User: The target is bacterioferritin comigratory protein from Actinomycetes.

Target sequence: MRLADTSLGGFVLFIYPRIARPDDQVSAEWLRIPGAKGCTAESCEFRDLVDDFRELGLLIYGLSTQSTADQARAVQHLRLSYPLLSDPELTLQRGLGLPIFTHEGRQLYKRSTLVVRAGAIAIAQLEVSDAASHPHELLALLQSLA

Starting minibinder: MIIFSERRRLSPESFKALVEFFIKVSKQEISSEDNSDKYIKRLRDLLKITENFFKKFKKKEKQ

In silico complex, binder last:
């Protein structure tokens, strides 16, 4: 069996609160919410590691409650090679019971990551605290299981 | 405050919800005219992966 035949059987879904626009202002309240900051760093680190995840048979996708337009803008601005999906109605939250919080009257996802492979959710890491180090730490974990 | 990461396997019902969501989202985003060819390819890959998972799940539901 060729190694490439297993490379498209799964994906990493990283779920995040919100990627700020370049001209957005970050409130002091936002900076005090555990795990809220770092969405840009996390998404760029996943971008930089895309080929390493692909060698493990995993594609990368992001998800937040931001609109399709905001997600497309973030992909373009950050030059991501993978899509950011939009769930403004929290449909996935209701199906999976994913952790959320409220900020400025809006419900947002807490940072979580799912690894979907072999017809199952193989790993669920909920309420990830360190966004910038998380993609490298996840890659190392997955490589140790390989 | 330190927030701990968890690993868990989700129930079959939770997995079904994830698969159905991704099928819906992928189809909606693929029909957008504003997306690049690489972006659309990644959405088609996601749709293919999730449809294969859903097919396996539906087969088990009939048992």
């Amino acid at each position: 069996m060729r190694l490439a035949d297993t490379s498209l059987g799964g994906f990493v879904l990283f779920i995040y609160p919100r990627i700020a626009r370049p001209d957005d202002q970050v409130s002091a309240e936002w900076l005090r919410i555990p795990g809220a900051k770092g969405c840009t760093a996390e998404s760029c680190e996943f971008r930089d590691l895309v080929d390493d995840f692909r060698e493990l048979g995993l594609l990368i996708y992001g998800l937040s409650t931001q609109s399709t337009a905001d997600q497309a803008r973030a992909v373009q601005h950050l030059r991501l090679s993978y899509p950011l999906l939009s769930d403004p109605e929290l449909t996935l939250q209701r199906g999976l019971g994913l952790p959320i919080f409220t900020h400025e009257g809006r419900q947002l996802y807490k940072r979580s990551t799912l690894v979907v492979r072999a017809g199952a959710i193989a790993i669920a890491q909920l309420e990830v605290s360190d966004a910038a180090s998380h993609p490298h730490e996840l890659l190392a974990l997955l490589q140790s299981l390989a | 405050m330190i927030i701990f990461s968890e690993r868990r396997r989700l129930s079959p019902e939770s997995f079904k919800a994830l698969v159905e969501f991704f099928i819906k989202v992928s189809k909606q985003e693929i029909s957008s005219e504003d997306n690049s060819d690489k972006y659309i390819k990644r959405l088609r890959d996601l749709l293919k992966i999730t449809e294969n998972f859903f097919k396996k799940f539906k087969k088990k539901e009939k048992q």

Advisor: All structures and binding effects here are computed estimates that only experiments could confirm.

User: What's the effect of aspartate in place of the binder's Glu6?

Advisor: Neutral, as predicted. Glu6, on the binder's strand, only grazes target Ala124 and Leu126, so the shorter aspartate gives up little by making no steady contact. The starting design remains the template, the best design so far, on which each mutant is built.

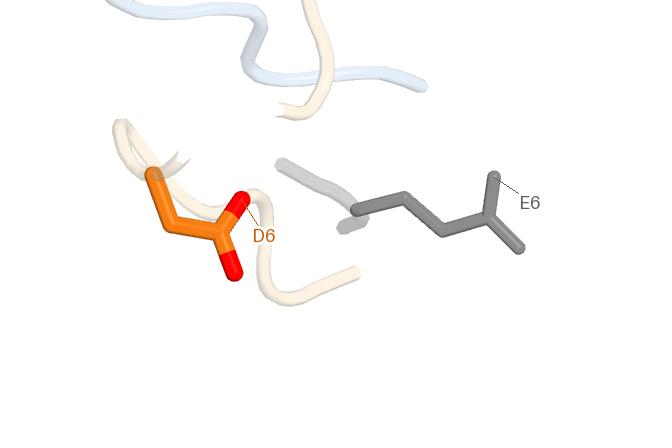
Aspartate in place of Glu6, with the old binder overlaid on the new pose; close-ups show old side chains in gray, new ones in orange and any target residues in blue. Throughout, dashed lines are the polar contacts of just the one model drawn; a bond that most other predictions lack is treated as absent in the text.

User: What's the binding outcome of arginine in place of Ser5?

Advisor: No meaningful predicted shift. This loop serine brushes target Gln125 and Leu126, and arginine meets Ala124 and Leu126 just as lightly. The template stays.

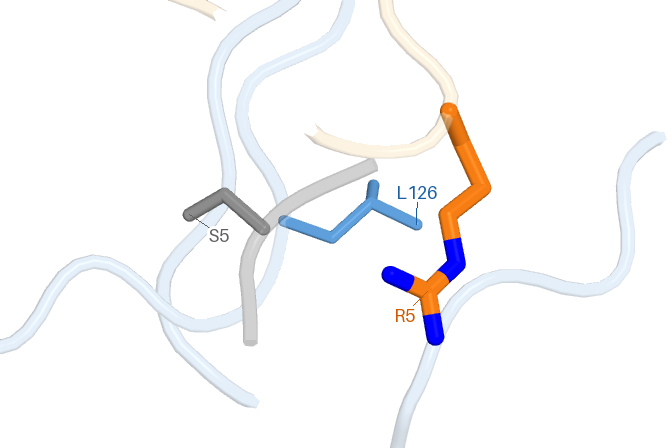
Arginine in place of Ser5, overlaid in the new pose, with target Leu126.

User: Do leucine in place of Phe15 and asparagine in place of Phe53 leave binding intact?

Advisor: No, they impair predicted binding, so neither is kept. Phe15, in the first helix, rests on target Gly119 and Ala120, while Phe53, in the second, covers Val116 and Gly119. The mutant cannot be placed reliably. Flat rings may suit the surface around this glycine, but the two mutations' effects cannot be separated.

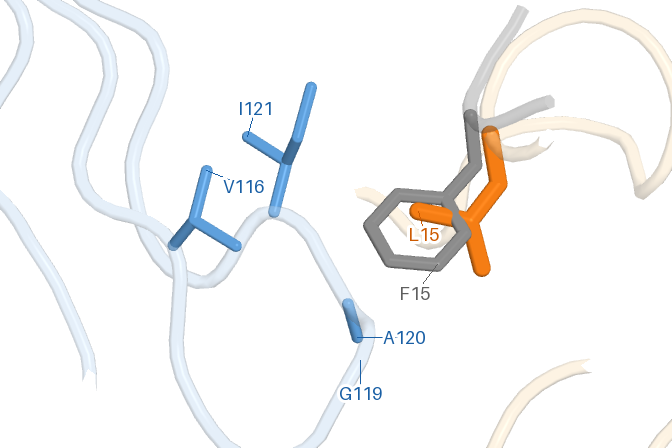
Leucine in place of Phe15, with target Val116, Gly119, Ala120 and Ile121.

User: Is binding gained or reduced with tyrosine in place of both Arg7 and Phe15?

Advisor: Neither; the prediction is about level, and the template stays. Strand position 7 trades a faint contact with target Ile123 for one with Ile121. Tyr15 lacks phenylalanine's steady contacts, the pose shifts, and binder Leu18 leaves target Val116. The contacts don't explain why these losses are tolerated.

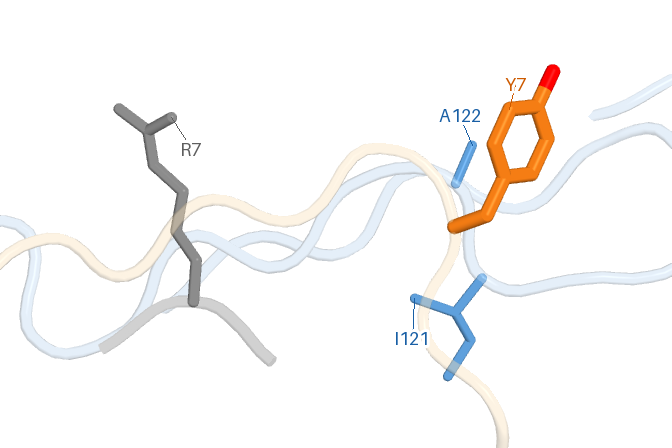
Tyrosine in place of Arg7, overlaid in the new pose, with target Ile121 and Ala122.

User: Does glycine in place of Arg7 give the target a stronger partner than the template?

Advisor: No, a predicted equivalent, which is not kept. Arginine only skims target Ile123 and glycine holds no contact, suggesting this side chain contributes little.

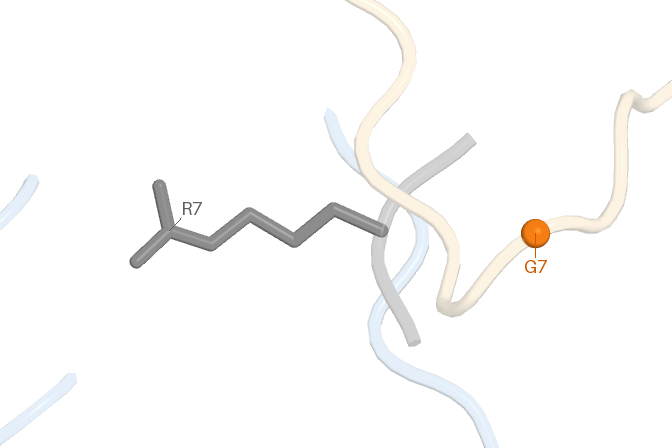
Glycine in place of Arg7, overlaid in the new pose.

User: What's the effect of tryptophan in place of Phe4?

Advisor: Neutral, by prediction. This loop phenylalanine grazes target Leu126 and Glu127. The larger ring settles against target Ile123 without evident benefit, so the template stands.

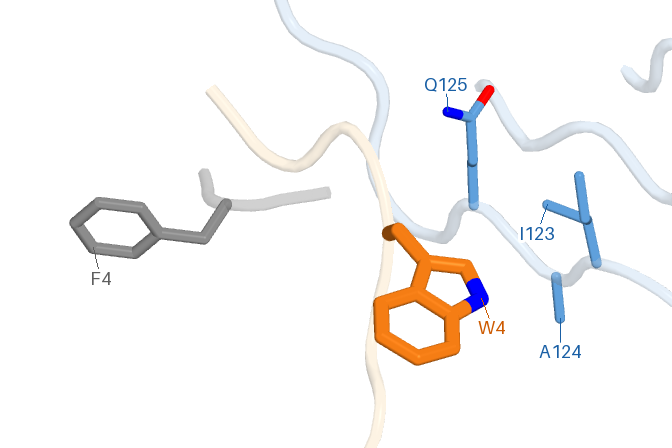
Tryptophan in place of Phe4, overlaid in the new pose, with target Ile123, Ala124 and Gln125.

User: What's the outcome of glutamine in place of Ser14?

Advisor: No meaningful shift in modelled binding. Ser14, in the first helix, lightly meets target Gly95 and Leu96. Glutamine presses against Leu96, but binder Leu18 loses target Val116, perhaps offsetting that. Serine stays.

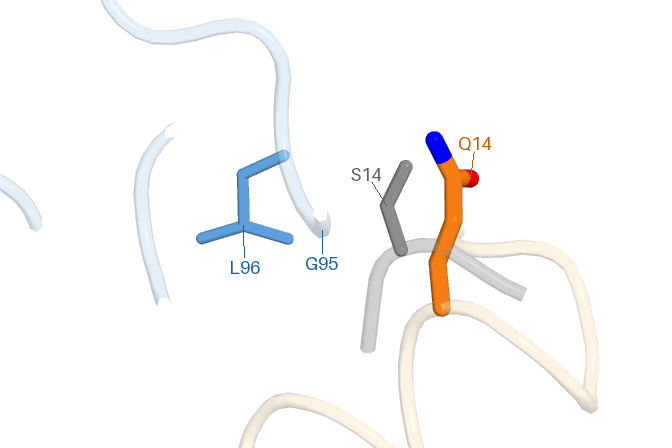
Glutamine in place of Ser14, with target Gly95 and Leu96.

User: Does proline in place of Glu29 leave binding intact?

Advisor: No, it impairs predicted binding and is dropped. Glu29, in the first helix, brushes target Thr68, Leu84, Leu85 and Ser86, whereas the mutant has no dependable pose. Proline lacks a backbone amide hydrogen and may disturb the helix, though losing glutamate could also matter.

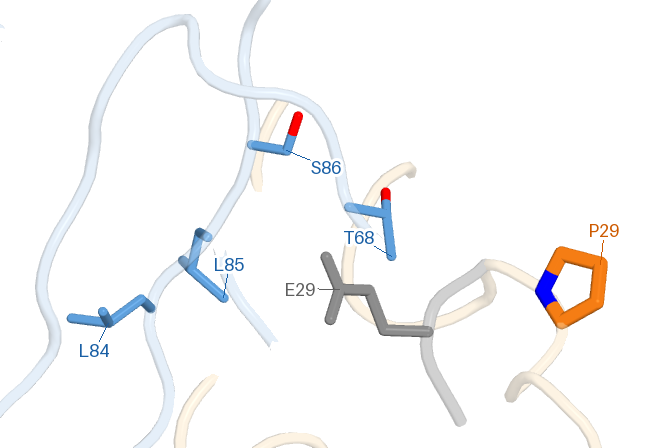
Proline in place of Glu29, overlaid on the template's pose, with target Thr68, Leu84, Leu85 and Ser86.

User: Is binding gained or reduced with isoleucine in place of Phe22 and glycine in place of Leu43?

Advisor: Reduced, in the prediction, so the template stays. Phe22, in the first helix, sits against the target's hydrophobic Phe11, Leu13 and Leu85, and Leu43, in the second, against target Pro83. The mutant's placement is uncertain. Branched isoleucine may fit poorly, and glycine may cost both packing and helix stability; either could be responsible.

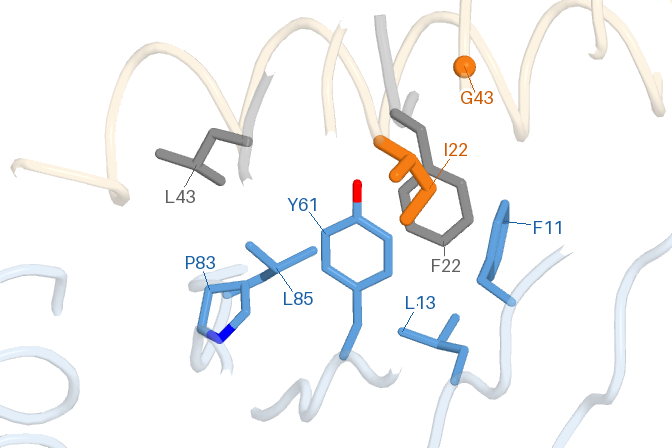
Isoleucine in place of Phe22 and glycine in place of Leu43, with target Phe11, Leu13, Tyr61, Pro83 and Leu85.

User: Does proline in place of Ser5 make a stronger partner?

Advisor: No, an equivalent one is expected. Glancing contacts with target Gln125 and Leu126 give way to another with Ala124. This loop position seems permissive, and serine remains.

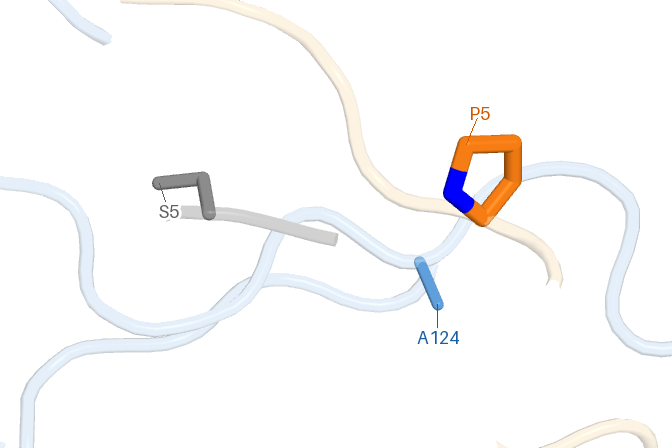
Proline in place of Ser5, overlaid in the new pose, with target Ala124.

User: What's the effect of tryptophan in place of Ser14?

Advisor: Neutral, as computed. Serine grazes target Gly95 and Leu96, and tryptophan, despite its bulk, only brushes Gly95. The template is unchanged.

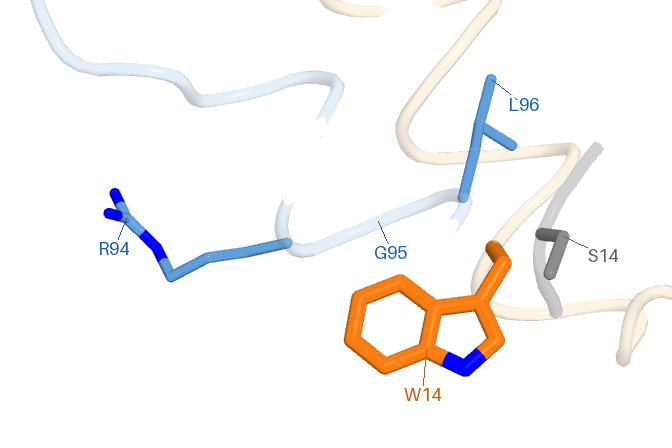
Tryptophan in place of Ser14, with target Arg94, Gly95 and Leu96.

User: What's the binding outcome of aspartate in place of Glu29?

Advisor: A predicted reduction, so glutamate stays. Its light contacts around target Thr68 and Ser86 hardly explain why the mutant finds no reliable pose. Aspartate keeps the charge but is one carbon shorter, suggesting that reach or glutamate's greater preference for helices matters.

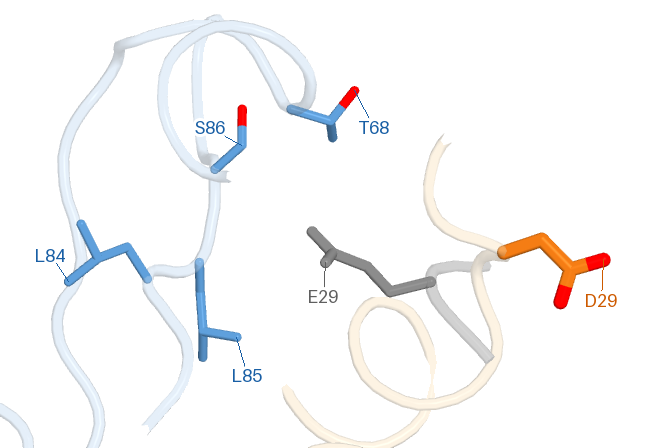
Aspartate in place of Glu29, with target Thr68, Leu84, Leu85 and Ser86.

User: Does phenylalanine in place of Ala17 leave binding intact?

Advisor: Yes, and it improves predicted binding. From the first helix, alanine reaches only target Gly95, while phenylalanine spreads across Thr91, Leu92, Gly95 and Leu96, probably burying more nonpolar surface. Binder Arg9 also gains hydrogen bonds to the target backbone at Leu96 and Gly97. This mutant becomes the template.

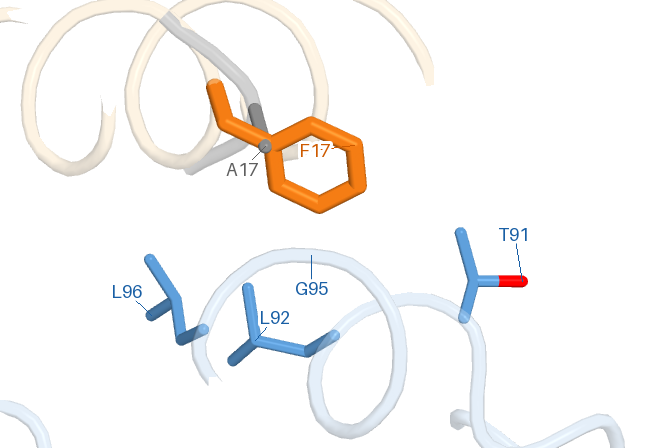
Phenylalanine in place of Ala17, with target Thr91, Leu92, Gly95 and Leu96.

User: Is binding gained or reduced with threonine in place of Phe53?

Advisor: Reduced, as modelled. Phe53 lies against target Val116, Arg117 and Gly119, and the mutant cannot be positioned with confidence. Small, polar threonine probably cannot cover that patch, so phenylalanine stays.

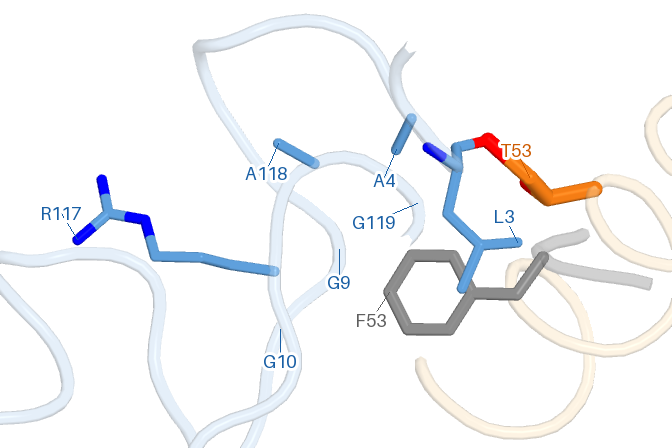
Threonine in place of Phe53, with target residues including Arg117, Ala118 and Gly119.

User: Do glutamine in place of Tyr39 and aspartate in place of Arg42 make a stronger partner?

Advisor: Yes, a stronger predicted partner, which becomes the template. Both sit in the second helix. Gln39 keeps tyrosine's contact with target Val75 but loses Pro83 and a hydrogen bond to the Leu84 backbone. Asp42 retains arginine's packing against target Pro83 and its backbone's hydrogen bond to Tyr61, while removing a positive charge near target Arg54. Relieving that repulsion may help, but neither mutation is tested alone.

Elsewhere, binder Asp34 gains contact with target Ala69, and binder Lys38 hydrogen-bonds to the backbone of target Ser81. Binder Arg9 and Asp45 lose target Gly97 and Leu59, respectively.

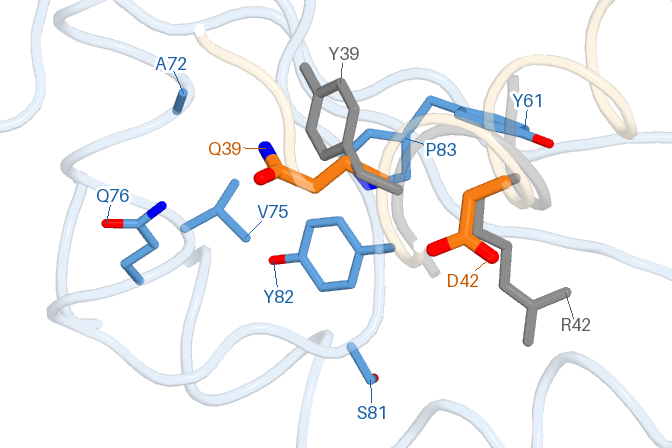
Glutamine in place of Tyr39 and aspartate in place of Arg42, with target residues including Tyr61, Val75, Ser81 and Pro83.

User: What's the effect of tyrosine in place of Leu10?

Advisor: Positive, by prediction. This loop leucine contacts only target Ile121. Tyrosine keeps that contact, adds Leu96 and Ala124, and hydrogen-bonds to the Leu96 backbone, so a ring with a polar tip seems well suited. Binder Arg8 also gains hydrogen bonds to the target backbone at Leu96 and Gly97 and leans on Leu126. The template takes this mutation.

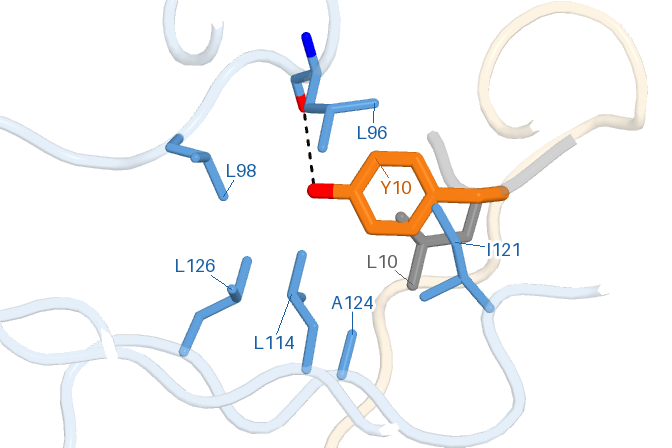
Tyrosine in place of Leu10, with target residues including Leu96, Ile121 and Ala124.

User: What's the outcome of arginine in place of Ser14?

Advisor: No meaningful computed shift, so serine stays. Arginine replaces faint contacts with target Gly95, Leu96 and Ile121 with a hydrogen bond to the Gly95 backbone, while binder Glu6 loses its packing against target Leu126. An added hydrogen bond need not bring a net gain.

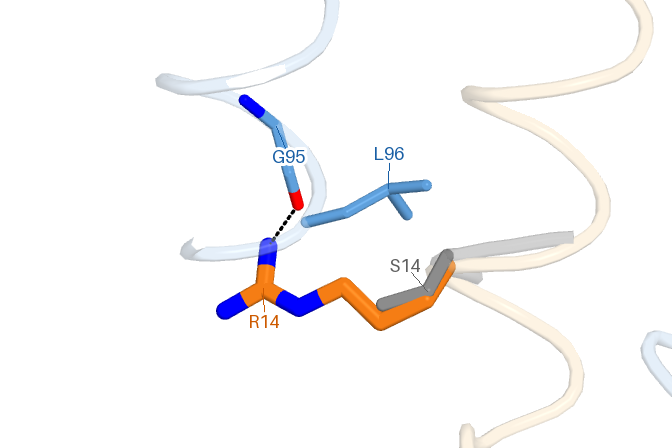
Arginine in place of Ser14, with target Gly95 and Leu96.

User: Does methionine in place of Phe22 leave binding intact?

Advisor: Yes, and predicted binding improves, making this the template. Methionine keeps target Phe11, Leu13 and Leu85 but gives up Leu63 and Leu92. Binder Leu18 trades target Val116 for Leu92 and Leu96, binder Ser5 gains target Val128, and binder Leu46 loses target Leu85. A flexible hydrophobic chain may let its neighbors settle better.

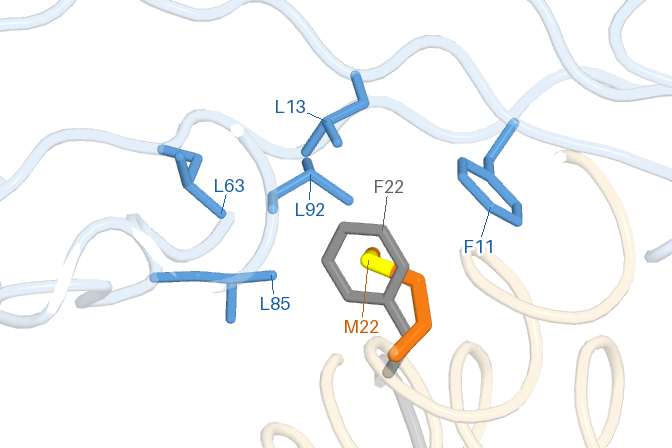
Methionine in place of Phe22, with target Phe11, Leu13, Leu63, Leu85 and Leu92.

User: Which design is best overall?

Advisor: The current template, carrying Tyr10, Phe17, Met22, Gln39 and Asp42. Its predicted binding is far better than the starting design's, and its interface is modelled with confidence.

Final sequence: MIIFSERRRYSPESFKFLVEFMIKVSKQEISSEDNSDKQIKDLRDLLKITENFFKKFKKKEKQ

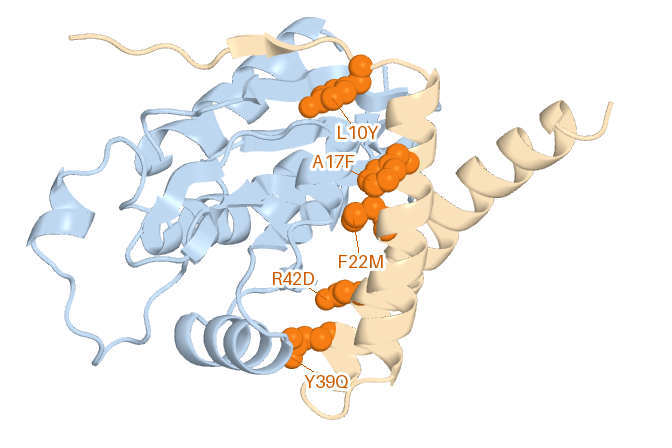
The final complex, with the target pale blue, the binder pale orange and the mutated side chains as orange spheres.

User: What does this target want from a binder?

Advisor: The predictions favor broad hydrophobic coverage. From the binder's first helix, Phe17, Leu18 and Phe21 gather around target Leu92, while flexible Met22 meets target Phe11, Leu13 and Leu85. From the second, Leu43 covers target Pro83, and Leu46, Ile49 and Thr50 surround target Phe11. Phenylalanines at binder positions 15 and 53 appear to suit the surface near target Gly119.

They also favor hydrogen bonds to the target's backbone, from binder Tyr10 and the strand residues Glu6 and Arg8. Glutamate is preferred at binder position 29, where it ends up hydrogen-bonded to target Thr68 and the Ser86 backbone. Binder Gln39 and Asp42 are favored together, possibly because positive charge near target Arg54 is unwelcome.

In the binder, the predictions argue against small polar residues at 53, proline or aspartate at 29, and isoleucine at 22 combined with glycine at 43. The mutations tried at positions 4 to 7 and 14 make little predicted difference.